Substitutions in a minibinder against a Salinivibrio DUF6475 domain protein

The target was a DUF6475 domain-containing protein from Salinivibrio.

Target sequence: MTNNDRKQFATELTDVLAVYGREASKGVLRVYWEALKHYDLSAVTEALSRHTQNPDNGQFAPKPADLIKLMGGTSNDRALIAWAKVSRAIGAVGGHSSIVFDDALIHAVIHEMGGWPAICRYPESELKFVAREFENRYRTYLFHRPQNYPPKLVGIAEMGNVQAGFPIDPPLTVGKTDACRLVFKGGFEKRSAPTALANTCKLISGGSHAA

Starting minibinder: SIIDQLTEEEKQIIVEVFKENFGQRDPEGALETAAKNALKNRAVLYEVFSKTPEGLKVFEKLVKLKKEQ

The predicted pose of the binder on its target:
């Protein structure tokens, strides 16, 4: 979290503590902030919501340690689920075809790991090490959302078709169709690609010579 | 269909080419992709199938069968 998140964090924590009959004094809010400030606000908010919905632990006010444990367990589960999707897609689709997952973080991690064809070419004997690397990177992105990710994971066929001037087929989708559409559209409000910044710099520097 | 016109040996060659070059282990997926794309992406599929004489023969059969469709 950043200092810009402090007001919303205080509001949400105060509301949750009030459900349990607890006051969110300035000192209490500071203790929670110091324990949780290294996590993104969205991760803390999700942990608060999951805690209040837990039929066992949700009877008690969430301590900072409860939220930290919940975020850790949630991130591990999500990373395992994400890898299961990728592992299945490697076998079922392979690196020939372009693909879109229903999870932008999968796209970001695969991009960092060398792209879709590269991750598909690992020998089966290495897949457990690939899984560990994927899961570690995925967990990091759960706490610190990537600024950018490729909206499509390009396969070898599309690379060849673009180079040869052939039509590009739609990518194959993995997961919930609506979520895949959001990922394919970029999934972010209006973040610009580096190419857009280069075009802006060209326009600024592309003026005529001094008169 | 094109797949029904392949021998079991030819199918196995396609499956092994896709597994080795693209990581695709699903036999039905590999056969479907090969049949669908034989006339598309000839450069890409030609390259991976032509690594062996047997692979090239199977690819040329795929192209012929696809043209006849």

All structures and outcomes here were computed, so they describe predicted interface quality and were never checked by experiment.

1. The first variant changed the binder's glycine 23 to phenylalanine and asparagine 41 to tyrosine, and it ranked far worse than the starting design. Both positions lay in loops. Gly23 had grazed the target's Ile90, Gly91, Gly94 and Cys120, while Asn41 had rested against the target's Ala157. With the aromatic rings in place, the binder could not be positioned reliably. Crowding was a plausible cause, but either substitution could have been responsible, and neither was kept.

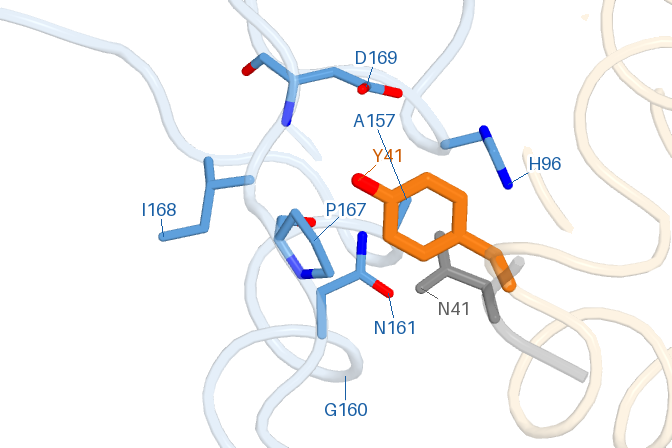
Asparagine 41 to tyrosine, overlaid on the earlier pose near the target's His96, Ala157 and Asn161, with the old side chain gray, the new one orange and target residues blue. Throughout, dashed lines are the polar contacts of just the one model drawn; the text goes by what most predictions agree on, which may be fewer bonds.

2. Changing phenylalanine 18 to glutamine, in the first helix, was predicted to be beneficial. Phe18 had packed against the target's His96, whereas Gln18 made no lasting contact. Elsewhere, the binder's Leu45 now met that histidine and Phe22 reached the target's Gly94, although Gln24 stopped packing against the target's Ala92. Removing the ring may have let neighboring side chains settle better around this target loop. This variant became the working design.

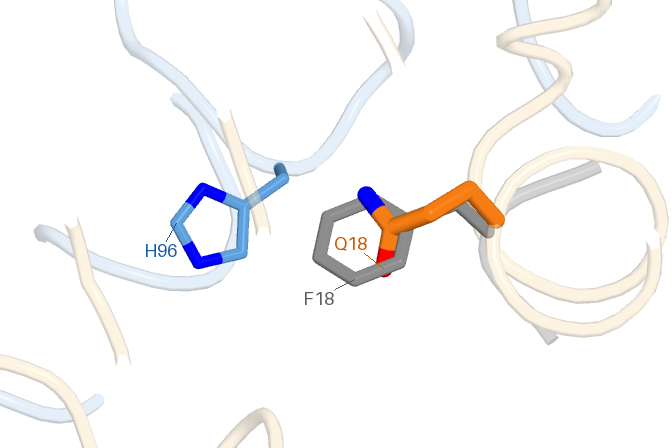
Phenylalanine 18 to glutamine, shown with the target's His96.

3. With lysine 40 changed to arginine, the binder ranked lower. This loop lysine had formed a salt bridge with the target's Asp169. Arginine preserved it and added a hydrogen bond to the backbone of the target's Pro167. The binder's Asn41 also gained contact with the target's His96, while Phe22 lost the target's Gly94. These contacts did not clearly explain the decline, but they showed that an extra hydrogen bond need not improve a design. Lys40 stayed.

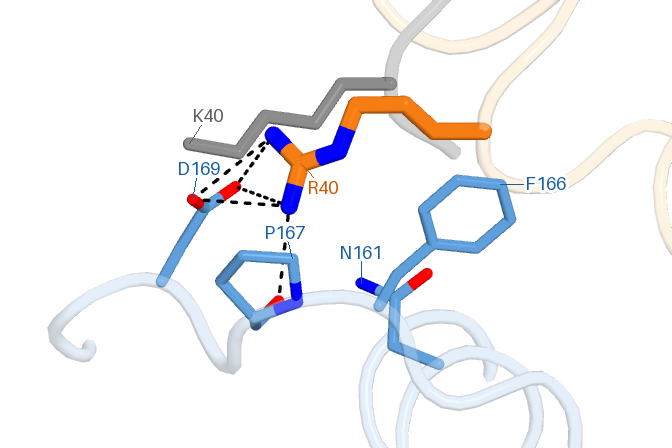
Lysine 40 to arginine, with the target's Asn161, Phe166, Pro167 and Asp169.

4. Asparagine 41 to histidine came out far behind in the prediction. In the working design, Asn41 had packed against the target's Ala157 and hydrogen-bonded to its Asn161. Histidine kept the Ala157 contact, gave up Asn161, and instead packed against the target's His96 and formed hydrogen bonds with it and with Asp169. Such contacts looked reasonable for a polar ring and offered no obvious reason for so large a drop. The substitution was set aside.

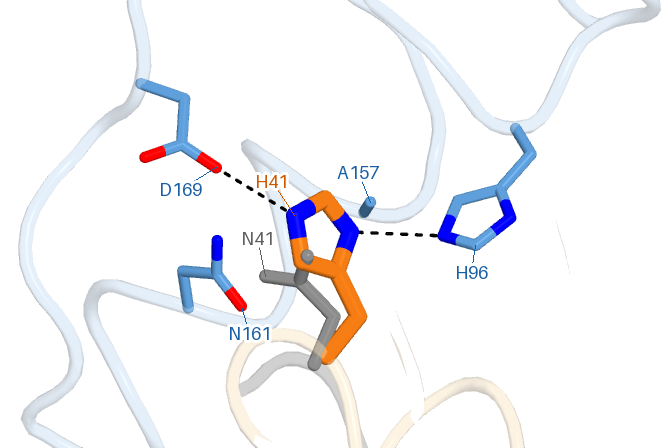
Asparagine 41 to histidine, among the target's His96, Ala157, Asn161 and Asp169.

5. The next variant combined asparagine 41 to histidine with alanine 43 to proline, and it ranked better than the working design. His41 now had no stable partner on the target, so the asparagine's contacts were simply lost. Near the start of the third helix, however, Pro43 packed against the target's Phe166, where alanine had made no consistent contact. The binder's Val44 also gained the target's Ala157. Because histidine alone had ranked far worse, the proline made the difference in this pair, though it was never tried without the histidine. Proline is often comfortable in a helix's first turn, and it may have steadied the backbone while offering a nonpolar surface to the aromatic ring. Both substitutions entered the working design.

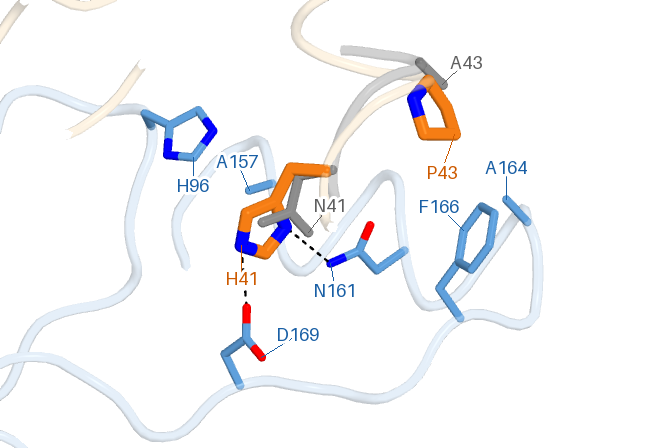
Asparagine 41 to histidine and alanine 43 to proline, with target residues including His96, Ala157 and Phe166.

6. Phenylalanine 22 to tryptophan was predicted to be strongly deleterious. At the end of the first helix, Phe22 had lain against the target's Gly94, Gly95, His96 and Ile156, with a backbone hydrogen bond to Gly95. Tryptophan retained all of this, but the binder's Asp26 no longer packed against the target's Gly91 and Ala92. The larger ring may have fitted poorly enough to disturb the following loop. The working design kept Phe22.

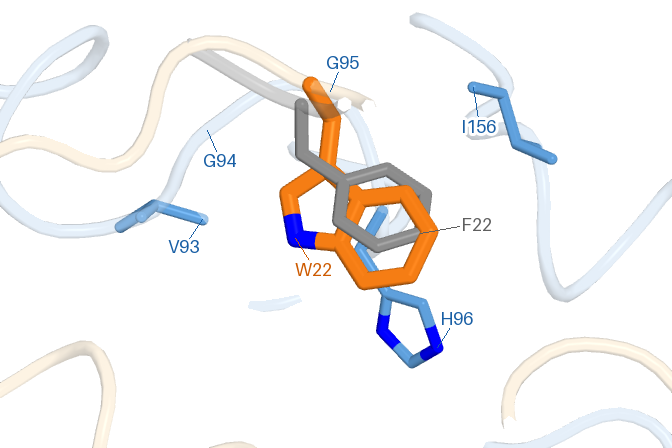
Phenylalanine 22 to tryptophan, beside the target's Val93, Gly94, Gly95, His96 and Ile156.

7. Pairing phenylalanine 22 to tyrosine with lysine 40 to valine gave a variant that ranked much lower. Tyrosine kept the backbone hydrogen bond and most of the packing, but lost the target's Gly94. Lys40 had by now no regular target contact, and valine only brushed the target's Asn161 and Phe166. The binder's Asp26 again lost its packing against the target's Gly91 and Ala92, and Pro43 came away from the target's Phe166. Both ends of the interface had changed, so neither substitution could be blamed alone, and both were dropped.

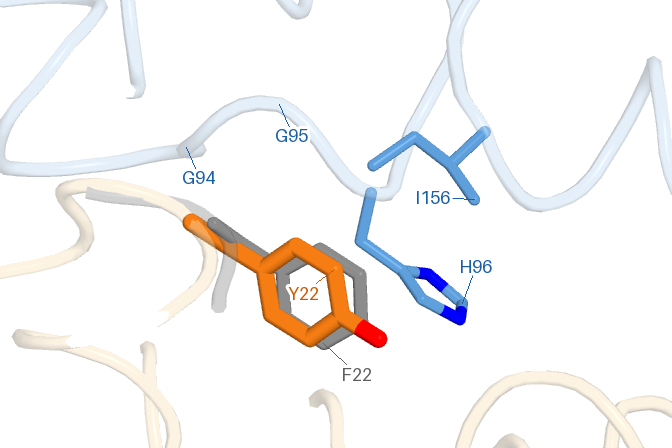
Phenylalanine 22 to tyrosine, with the target's Gly94, Gly95, His96 and Ile156.

8. In the third helix, leucine 45 to valine proved highly damaging in the prediction. Leucine had packed against the target's His96, which the shorter valine scarcely reached. Further away, the binder's Gln24 lost the target's Gly94, and Asp26 lost its packing against the target's Gly91 and Ala92. Leucine's reach probably helped seat the binder, and valine's branching next to the backbone also suits helices less well. Leu45 was retained.

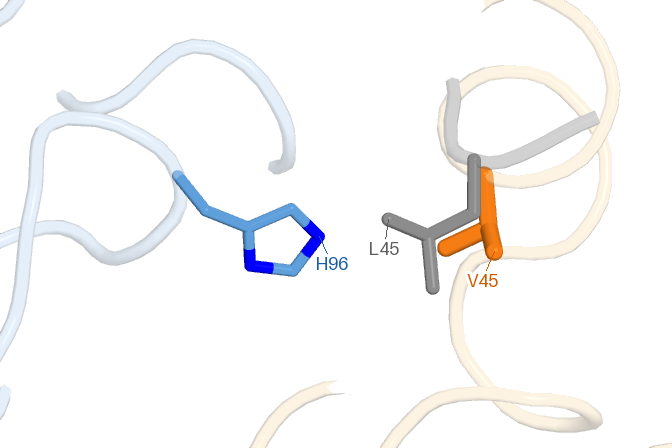
Leucine 45 to valine, next to the target's His96.

9. Glutamate 32 to lysine, in the second helix, ranked far worse. Glu32 had made no persistent contact with the target, yet reversing its charge left no dependable model of the complex. Direct contacts could not account for this, although an effect on the binder's own fold or on longer-range electrostatics was possible. The working design was unchanged.

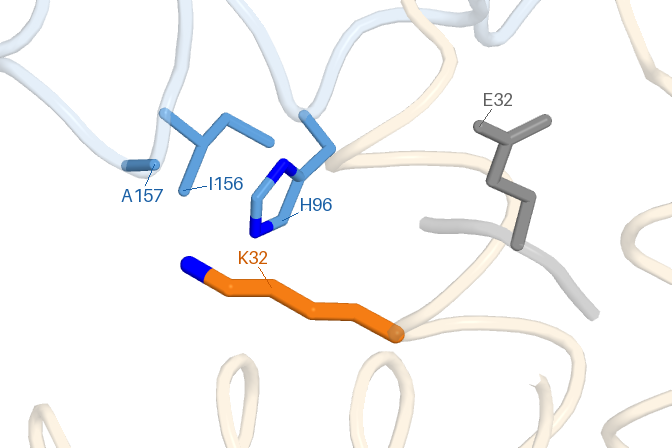
Glutamate 32 to lysine, overlaid on the earlier pose with the target's His96, Ile156 and Ala157.

10. When arginine 25 was changed to alanine, the variant fell far behind in the prediction. This loop arginine had made a backbone-to-backbone hydrogen bond with the target's Gly91, hydrogen-bonded to the backbone of its Tyr122 and packed against its Glu124. With alanine, the binder's placement became uncertain. Alanine could in principle make the same main-chain bond, which suggested that the long, positively charged side chain was what anchored the loop. Arg25 remained.

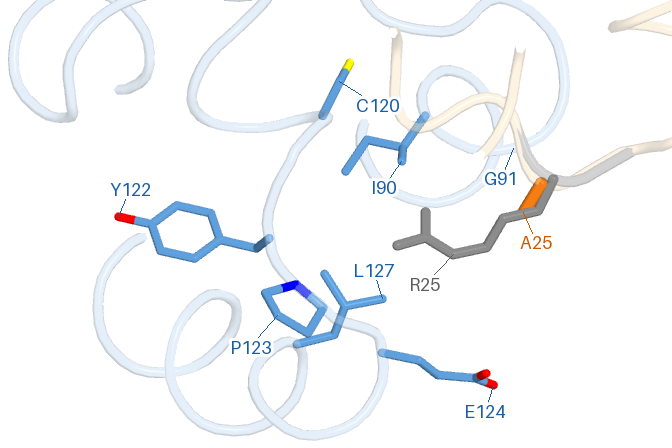
Arginine 25 to alanine, with target residues including Gly91, Tyr122 and Glu124.

11. Glutamine 24 to phenylalanine, in the same loop, was predicted to be deleterious. Gln24 had hydrogen-bonded to the backbone of the target's Ala92 and Val93 and packed against its Val93 and Gly94. Phenylalanine spread across the target's Ala92, Val93, Gly94 and His96 but could not make those bonds. The binder's Arg25 also traded its bond to the target's Tyr122 for contacts with Ser87 and Ile90. Broader packing apparently did not compensate for losing a polar partner for the exposed backbone, and glutamine was kept.

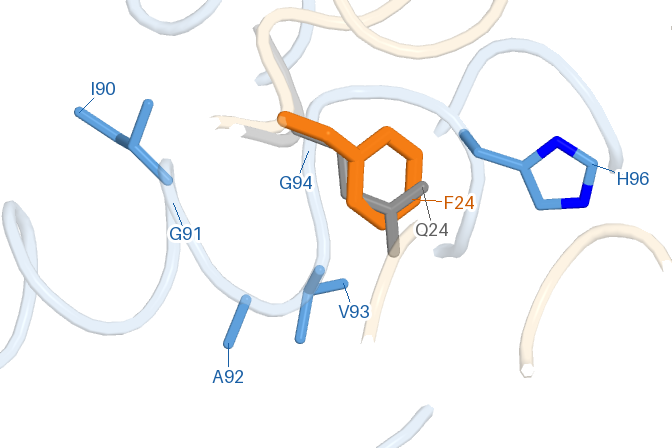
Glutamine 24 to phenylalanine, along the target's Ile90 to Gly94 and His96.

12. The prediction placed phenylalanine 22 to leucine far behind the working design. Phenylalanine had covered the target's Gly94, Gly95, His96 and Ile156, whereas the leucine variant yielded no trustworthy arrangement on the target. Together with the tryptophan result, this suggested that hydrophobicity alone was insufficient and that the site preferred a flat ring of phenylalanine's size. Leucine was not adopted.

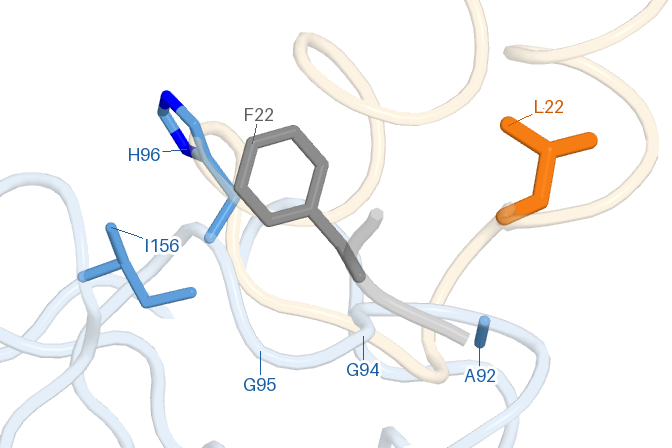
Phenylalanine 22 to leucine, overlaid on the earlier pose near the target's Gly94, Gly95, His96 and Ile156.

13. Glutamine 24 to methionine, together with histidine 41 to leucine, ranked worse. Methionine packed against the target's Val93 and His96 but lacked glutamine's hydrogen bonds to the backbone. Leu41, replacing a histidine without firm contacts, only skimmed the target's Phe166. The binder's Arg25 gained the target's Leu127 and Arg42 bonded to the backbone of the target's Pro167, while Asn37 lost the target's His96. The result fitted a preference for a polar residue at 24, although the leucine could also have contributed. Neither was carried forward.

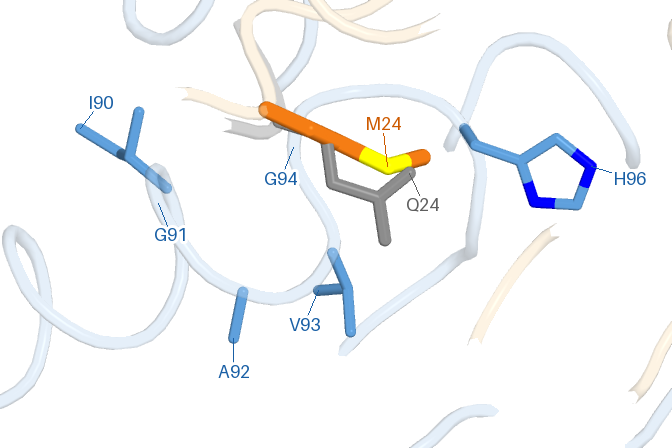
Glutamine 24 to methionine, with target residues including Ala92, Val93 and His96.

14. A variant with asparagine 21 to methionine and glutamine 24 to leucine ranked much lower. In the first helix, Asn21 had lightly touched the target's Ile156, and methionine found no steady partner. The binder shifted, carrying Leu24 away from the target's Ala92 and Val93 and onto its Ala157 and Gly160. The binder's Phe22, Thr33 and Val44 lost their packing against the target's Gly95, His96 and Ile156, respectively. Losing glutamine's hydrogen bonds may have allowed the slip, but the substitutions were not tested separately. Both were discarded.

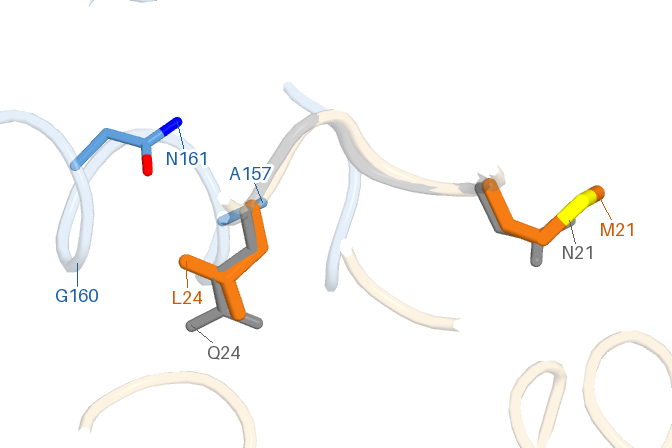
Glutamine 24 to leucine and asparagine 21 to methionine, with the old binder overlaid on the new pose near the target's Ala157, Gly160 and Asn161.

15. Arginine 42 to phenylalanine, at the start of the third helix, was predicted to be advantageous. Arg42 had made no sustained target contact, whereas Phe42 joined Pro43 against the target's Phe166. The binder's Gln18 and His41 gained hydrogen bonds to the target's His96, and the backbone of Lys40 gained one to the target's Asn161. Meanwhile, Gln24 lost the target's Gly94 and Asn37 lost its His96. Pairing the aromatic rings probably secured this edge of the interface and helped nearby polar groups line up. This variant became the working design.

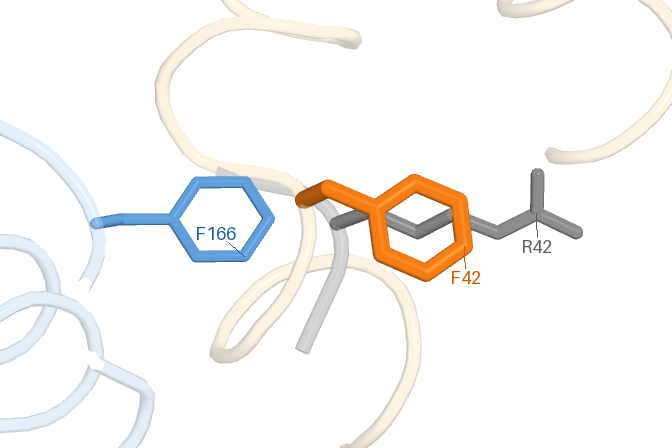
Arginine 42 to phenylalanine, beside the target's Phe166.

That design was the best overall. It carried Gln18, His41, Phe42 and Pro43, ranked far better than the start, and had a confidently predicted interface.

Final minibinder: SIIDQLTEEEKQIIVEVQKENFGQRDPEGALETAAKNALKHFPVLYEVFSKTPEGLKVFEKLVKLKKEQ

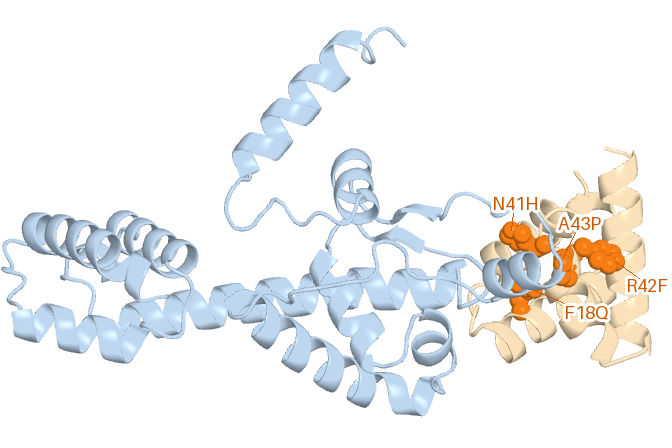
The whole final complex, with the target pale blue, the binder pale orange and side chains that differ from the start as orange spheres.

Taken together, the predictions favored a binder that followed the target's backbone from Gly91 to His96. That meant phenylalanine at binder position 22, a hydrogen-bonding glutamine at 24, and a long arginine at 25 reaching the target's Tyr122 and Glu124, with main-chain bonds from positions 22, 25 and 26. Around the target's His96, they favored polar Gln18 and full-length Leu45, supported by Thr33 and by His41, which was accepted only alongside Pro43. The other side of the site called for nonpolar residues: Phe42 and Pro43 against the target's Phe166, and Val44 against its Ile156 and Ala157.

The predictions argued against larger or nonaromatic replacements at 22, hydrophobic residues at 24, shortened side chains at 25 or 45, lysine at 32 and arginine at 40. They also disfavored adding aromatic rings at 23 and 41 together.